Designing a minibinder against a YubB ferredoxin-like domain

The target is a YubB ferredoxin-like domain-containing protein, represented by this sequence: MANWCSNVVWFEANETTLEKIRDMFLQMAEMEKETKCGQLPTFIKEDGDWFFDIRWEEEDVLYYESRWSPNTEVVQQIAEHFGVGFTMEYEETGCLVYGKATFTDGILMDTYLSGEDFQTYHYNEETDNYHFEGETYESDCEILEILLERKTALL

The starting design is a 63-residue minibinder: QKTRLEQRKVRLHWRIRRAEFLMDKIEENPDGEEYIEQLKEVLKDIEKMARRIMKELEEEEAQ

Here is the predicted structure of the unmutated complex.
Amino acid sequence: MANWCSNVVWFEANETTLEKIRDMFLQMAEMEKETKCGQLPTFIKEDGDWFFDIRWEEEDVLYYESRWSPNTEVVQQIAEHFGVGFTMEYEETGCLVYGKATFTDGILMDTYLSGEDFQTYHYNEETDNYHFEGETYESDCEILEILLERKTALL
Amino acid sequence: QKTRLEQRKVRLHWRIRRAEFLMDKIEENPDGEEYIEQLKEVLKDIEKMARRIMKELEEEEAQ
């Protein structure tokens, strides 16, 4: 049984380069459909950290799944190949994975929640809600955003 | 730069797409109790996001 990490990526590229990246991912999506296998761009030599369920939406947003964890280093290799930057967000909260990576001017900044961060709030089964800093929430979505924003601000 | 509504659209779409992915996994793996639990959590997130957007629209109208 495999856990799936969900990822969203925005590449920081001019229109011409963005179209090349988009076309590459669309070709990968077609190949995934045909072979039913995870995909990698041809210029990536390692075998693993594949892209699954590849979708390019809203003209500039890449969505995909990866096994267990974000494949941030592969996305960085793609960005280096095309000479671009990116912003990437990823999550699999059932396995305590929640984070954001940026690649700007050749520098990768990958910020994510730790086990300690997840311990700052808790779920109440009796009321079906979450408790964080004296407030109640119906979902941990907003809590996670607050925690990540605070962690980013400390850097 | 994206507007606040455009940002919420992307995040909502992201969760809807993940829900679709998990539904496909459940169909392929009917004994996958973990996928069912994950789907329940994603659906709760979608519901909260939808309510948040509705509340913001109502506040804008009230202004």
């Amino acid at each position: 049984m495999a856990n799936w990490c969900s990822n969203v990526v925005w590449f920081e590229a001019n229109e011409t380069t963005l179209e090349k990246i988009r076309d590459m991912f669309l070709q990968m999506a077609e190949m995934e459909k045909e072979t039913k296998c995870g995909q990698l761009p041809t210029f990536i030599k390692e075998d693993g950290d594949w892209f699954f369920d590849i979708r390019w939406e809203e003209e500039d947003v890449l969505y995909y799944e990866s096994r267990w964890s974000p494949n941030t280093e592969v996305v960085q290799q793609i960005a280096e190949h095309f000479g671009v930057g990116f912003t990437m967000e990823y999550e699999e909260t059932g396995c305590l994975v929640y984070g954001k990576a940026t690649f700007t001017d050749g520098i990768l900044m990958d910020t994510y929640l730790s086990g300690e961060d997840f311990q700052t709030y808790h779920y109440n089964e009796e009321t079906d809600n979450y408790h964080f800093e004296g407030e109640t929430y119906e979902s941990d979505c907003e809590i996670l955003e607050i925690l990540l924003e605070r962690k980013t601000a400390l850097l | 730069q994206k507007t606040r509504l455009e940002q919420r659209k992307v995040r909502l779409h992201w969760r809807i797409r993940r829900a679709e992915f998990l539904m496909d996994k459940i169909e392929e793996n009917p004994d996958g109790e973990e996928y069912i639990e994950q789907l329940k959590e994603v659906l709760k997130d979608i519901e909260k996001m939808a309510r948040r957007i509705m509340k913001e629209l109502e506040e804008e109208e009230a202004q």

The site spans several target strands, where V8, W10 and Y63 lie among the acidic E57, E65, E89 and E91 and the basic R55. The binder's first helix lies across this surface. Its second helix reaches the target's N-terminus, around W4, and another acidic patch, from E138 to E142. All structures and binding outcomes here come from computational prediction, and none has been measured. Mutations always refer to the binder.

1. Q: What happens with K9→E, R18→D, E20→Y and F21→Y, all in the first helix? A: Predicted affinity falls, and the variant cannot be placed reliably on the target. In the starting design, binder R18 forms salt bridges with target E65 and E92, and binder E20 forms one with target R55. Removing those charge pairs and putting an aspartate beside two glutamates is a plausible cause, though no single mutation is isolated.

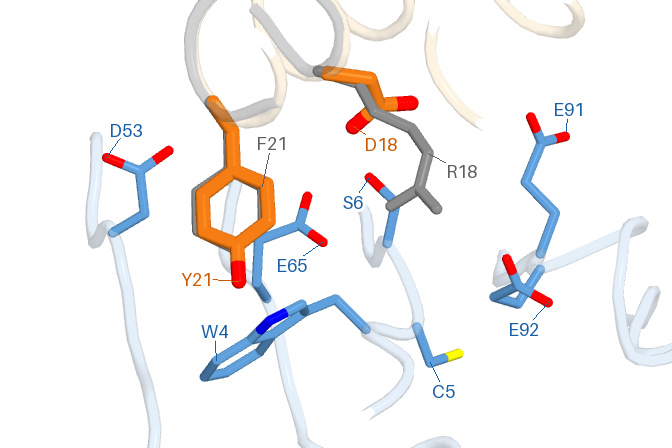
R18→D and F21→Y laid onto the earlier pose near target W4, E65 and E92, with old side chains gray, new ones orange and target residues blue. Only one of the repeated predictions is pictured each time, with dashes for its possible hydrogen bonds; the text counts only contacts that most of the models share.

2. Q: What does K2→H do in the binder's opening loop? A: Predicted affinity holds about level, and the starting design stays. The lysine's salt bridge with target D60 gives way to a faint contact with target W10, suggesting that this bridge contributes little.

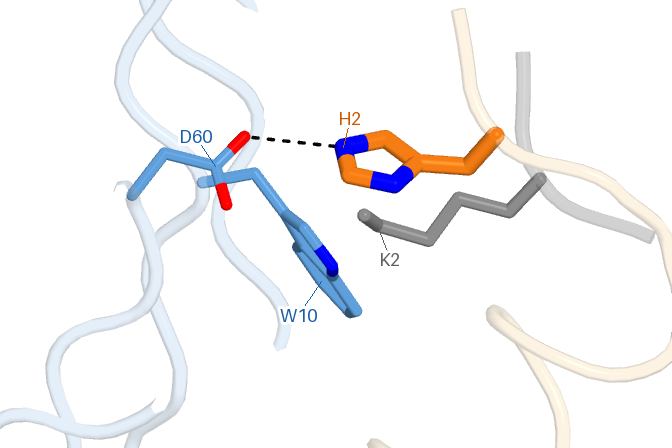
K2→H beside target W10 and D60.

3. Q: How do H13→Y, W14→Y, E34→Y and Y35→I fare, two on each helix? A: The variant underperforms in silico, with no dependable binding position. Binder H13 and W14 originally rest against target Y63 and its neighbors, while binder E34 and Y35 hold the target's N-terminus. Isoleucine cannot reproduce a tyrosine's side-chain hydrogen bonds, but any of the four mutations could be responsible.

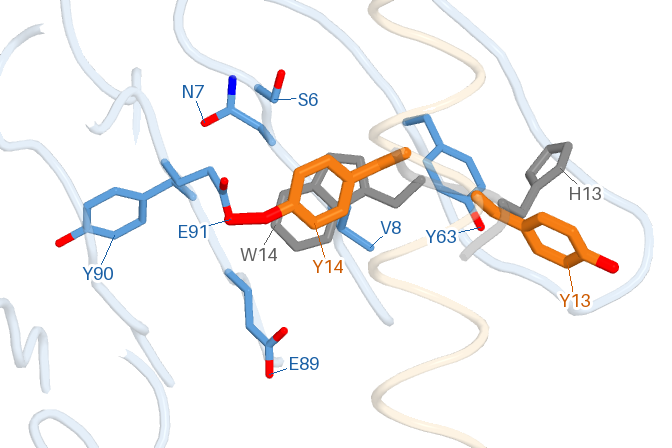
W14→Y and H13→Y near target S6, V8, Y63 and E91.

4. Q: What about R15→N with F21→Y in the first helix? A: The pair is computed to be unfavorable, and the binder's placement becomes uncertain. Asparagine lacks the charge that paired binder R15 with target E91, while tyrosine adds a hydroxyl where binder F21 met target W4, D53 and E65. Either could explain the loss.

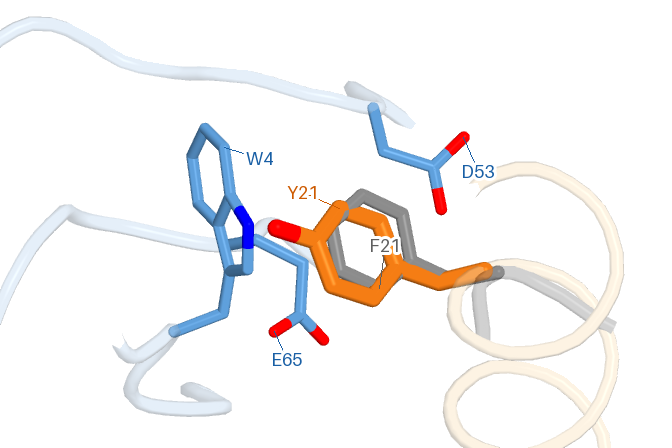
F21→Y laid onto the earlier pose beside target W4, D53 and E65.

5. Q: What follows from R15→E, E20→K, E34→N and D45→G, spread over both helices? A: The modelled interaction gets weaker, and no trustworthy arrangement emerges. The two charge reversals would turn salt bridges with target E91 and R55 into repulsions. Glycine may also loosen the second helix where binder D45 hydrogen-bonded to target S139.

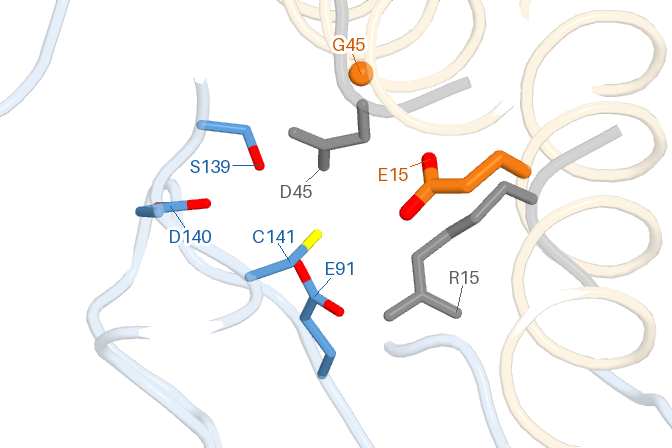
R15→E and D45→G with target E91, S139, D140 and C141.

6. Q: What does R17→H do on its own in the first helix? A: Predicted affinity rises sharply, making this the best design so far. The arginine lay against target R55 and Y63, holding two positive charges close together. Histidine keeps both contacts and adds hydrogen bonds to target R55 and E57. Because it is mostly neutral, it probably relieves the repulsion while still suiting a polar neighborhood.

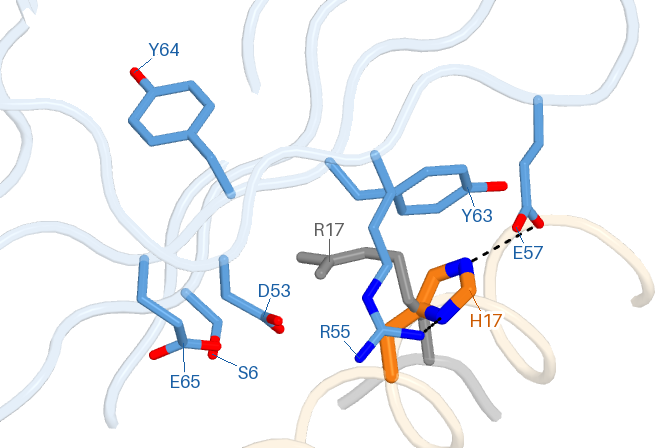
R17→H among target R55, E57 and Y63.

7. Q: How does F21→A fare alongside E34→D, D45→P and K48→Q in the second helix? A: The combination is predicted to diminish binding. Alanine hardly reaches the surface that binder F21 covered and loses target W4, while glutamine gives up a salt bridge with target D128. Binder R18 also loses its bridge to target E65. Proline touches target S139 and C141 but may distort the helix, so several causes are possible.

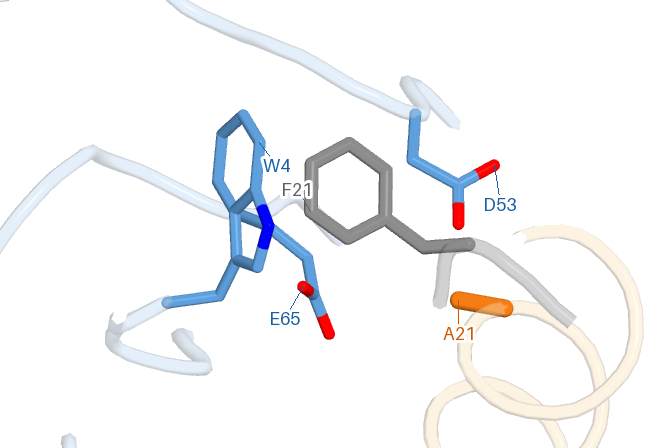
F21→A facing target W4, D53 and E65.

8. Q: What is the effect of R18→Y alone in the first helix? A: Predicted affinity falls. Arginine hydrogen-bonds to the backbone of target W4 and bridges to target E65 and E92, whereas tyrosine merely leans on E65. This acidic spot appears to need a polar bond that the bulky ring fails to make.

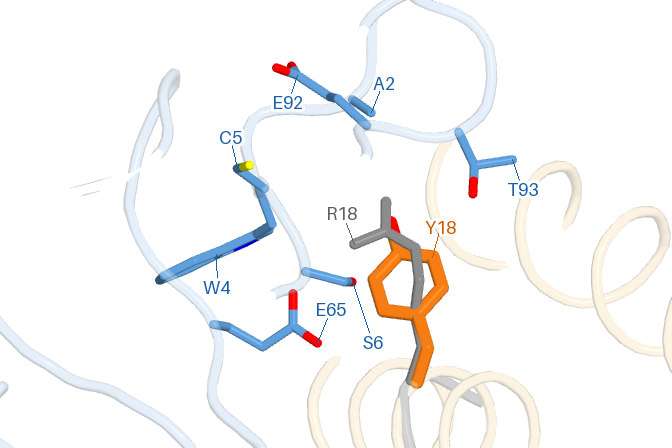
R18→Y near target W4, S6, E65 and E92.

9. Q: What happens with W14→R and K48→V, one on each helix? A: The modelled interaction gets much stronger, and both mutations join H17 in the best design so far. Arginine retains the tryptophan's contacts with target S6, N7, V8 and Y63, adding a hydrogen bond to S6 and a salt bridge with target E91. Valine gives up the lysine's bridge to target D128 and settles against target S139 and C141. Better charge matching and a compact nonpolar contact may both help, but their shares are unknown.

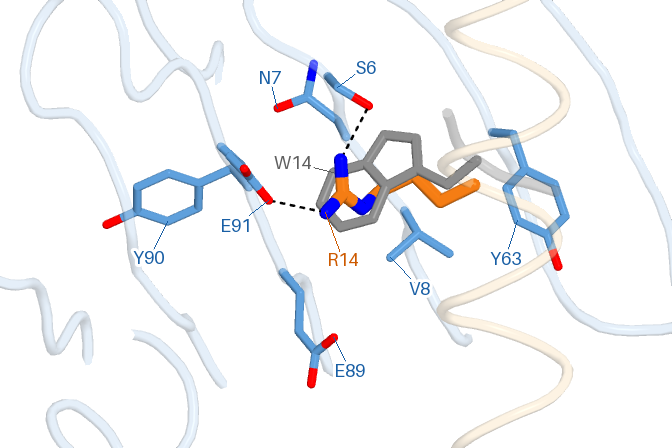
W14→R among target S6, N7, V8, Y63 and E91.

10. Q: What do R8→K and H17→Y do in the first helix? A: The variant performs about the same in silico and is not carried forward. Lysine loses a marginal contact with target E145. Tyrosine still lies against target R55 and Y63 and hydrogen-bonds to target E57, although the bond to R55 goes. That fits the idea that binder position 17 suits a neutral, hydrogen-bonding ring.

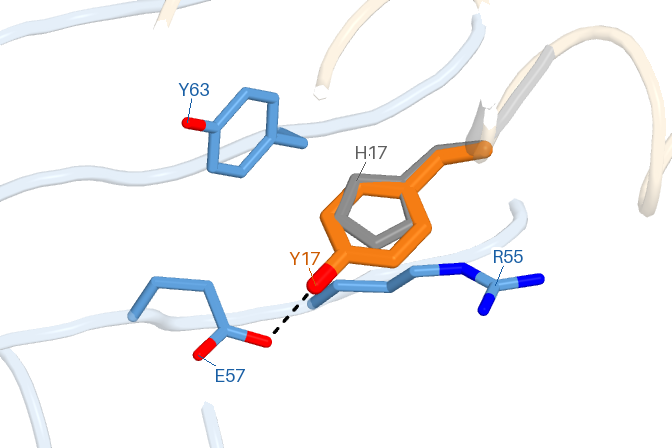
H17→Y beside target R55, E57 and Y63.

11. Q: How about Q38→R and R52→N in the second helix? A: The modelled interaction is essentially unchanged, so neither is kept. Binder position 38 only grazes target E92 with either side chain. At binder position 52, a hydrogen bond to target E142 replaces a salt bridge, apparently an acceptable exchange.

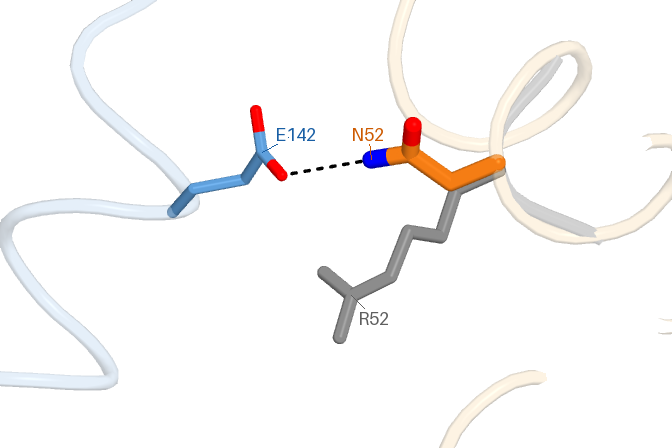
R52→N next to target E142.

12. Q: What comes of R8→L, F21→L and K25→E in the first helix, with R52→K in the second? A: Predicted affinity falls steeply, and the binder shifts on the target. Binder F21 and K25 both rested against target W4, but their replacements reach only target M1, the glutamate very lightly. Binder position 52 switches its salt bridge from target E142 to E145. Losing the hold on the target's tryptophan may drive the shift, though four mutations leave that unproven.

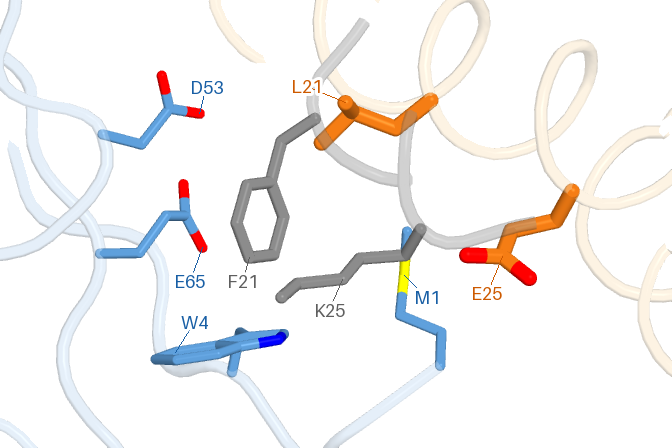
F21→L and K25→E near target M1, W4, D53 and E65.

13. Q: What do Y35→A and R51→Y do in the second helix? A: They underperform in silico. Binder Y35 touched target M1 and hydrogen-bonded to target W4, and binder R51 paired with target E138. Neither replacement keeps a lasting contact. New hydrogen bonds elsewhere, to target E92 and T93, seem not to compensate.

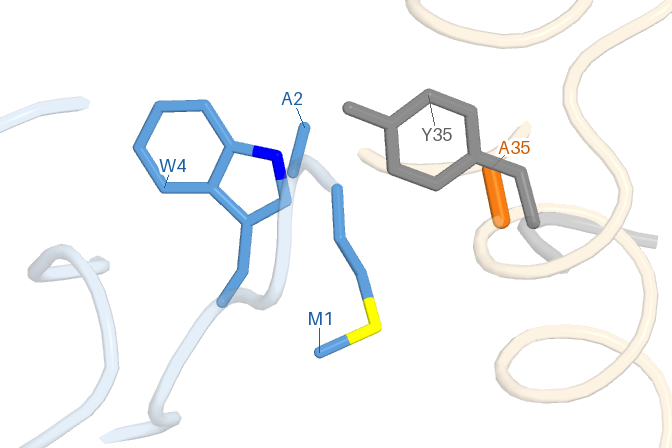
Y35→A beside target M1, A2 and W4.

14. Q: What does R14→L do by itself in the first helix? A: It is computed to be unfavorable. Leucine touches the same target residues but can form neither the hydrogen bond to target S6 nor the salt bridge with target E91. This single mutation suggests that arginine's charged tip contributes something beyond filling the space.

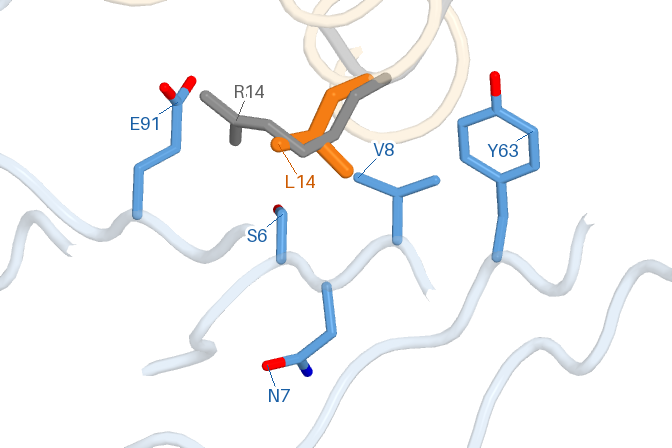
R14→L among target S6, V8, Y63 and E91.

15. Q: How do H13→N, R18→Q and F21→Y in the first helix fare with D45→V in the second? A: The modelled interaction gets weaker. Asparagine loses the hydrogen bonds to target E57 and E58, and glutamine keeps only a contact with target S6, without the bridges to target E65 and E92. Tyrosine preserves the phenylalanine's contacts, while valine sheds both charge repulsion and a hydrogen bond to target S139. The missing polar bonds are the likeliest cost.

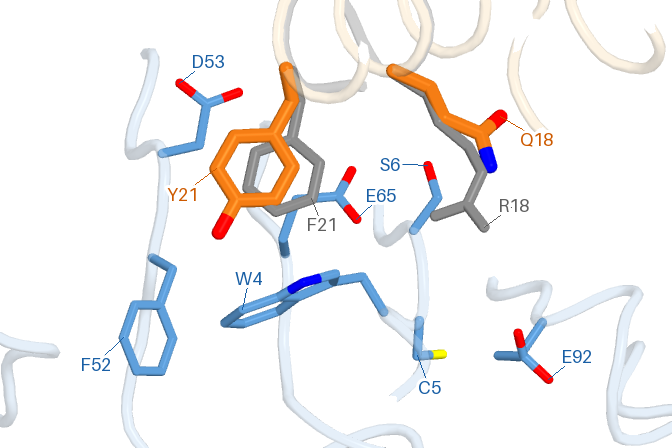
F21→Y and R18→Q near target W4, S6, D53, E65 and E92.

16. Q: What happens with R18→H and K25→L in the first helix, plus A50→K and L57→K in the second? A: The set is predicted to boost binding, and all four are kept. Histidine gives up the arginine's salt bridges but touches target S6 and hydrogen-bonds to target E65, a bond that neither tyrosine nor glutamine made. Leucine offers target W4 a nonpolar partner in place of lysine. The new lysines make no sustained target contact, though their charge may suit this acidic protein. The gain cannot be assigned to any one mutation.

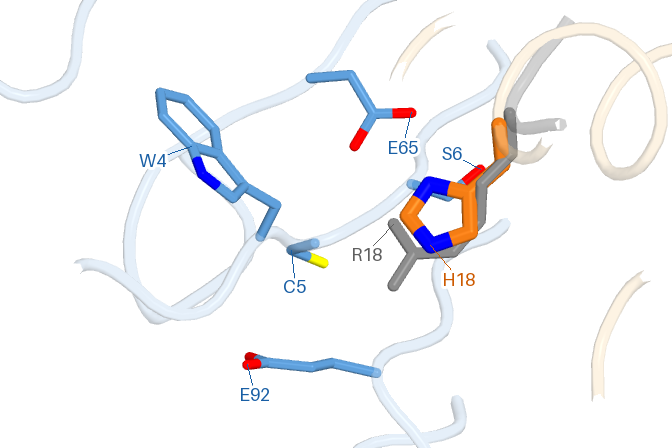
R18→H beside target W4, S6, E65 and E92.

The best design overall is variant 16, which carries W14→R, R17→H, R18→H, K25→L, K48→V, A50→K and L57→K. It far outperforms the starting design in silico, and its interface is predicted with confidence.

Its sequence is: QKTRLEQRKVRLHRRIHHAEFLMDLIEENPDGEEYIEQLKEVLKDIEVMKRRIMKEKEEEEAQ

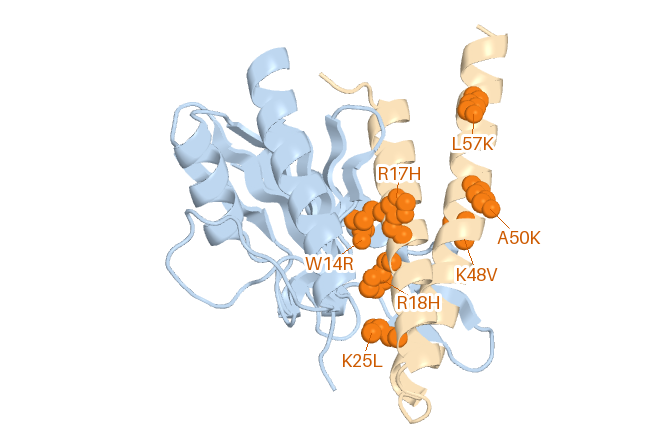
The whole final complex, with the target pale blue, the binder pale orange and side chains that differ from the start as orange spheres.

So what does this target want from a binder? The predictions favor a first helix that matches the charges on the target's strands. Binder R11, R14 and R15 pair with target E89 and E91, and at position 14 arginine does better than leucine. Binder position 17 faces target R55, where a neutral ring that can hydrogen-bond, histidine or tyrosine, is favored. Binder position 18 appears to need a polar bond to target E65, which arginine or histidine supplies.

Around target W4, the favored design places aromatic and nonpolar side chains: binder F21, L25 and Y35. Along the second helix, binder V48 sits against target S139 and C141, while binder K44 and R51 pair with target D128 and E138. These preferences are less certain, since they rest on modelled contacts and combined mutations.

The predictions argue against a positive charge beside target R55, acidic side chains facing target E65 or E91, and smaller side chains in place of the rings around target W4. Proline and glycine within the second helix also warrant caution, although neither is tested alone.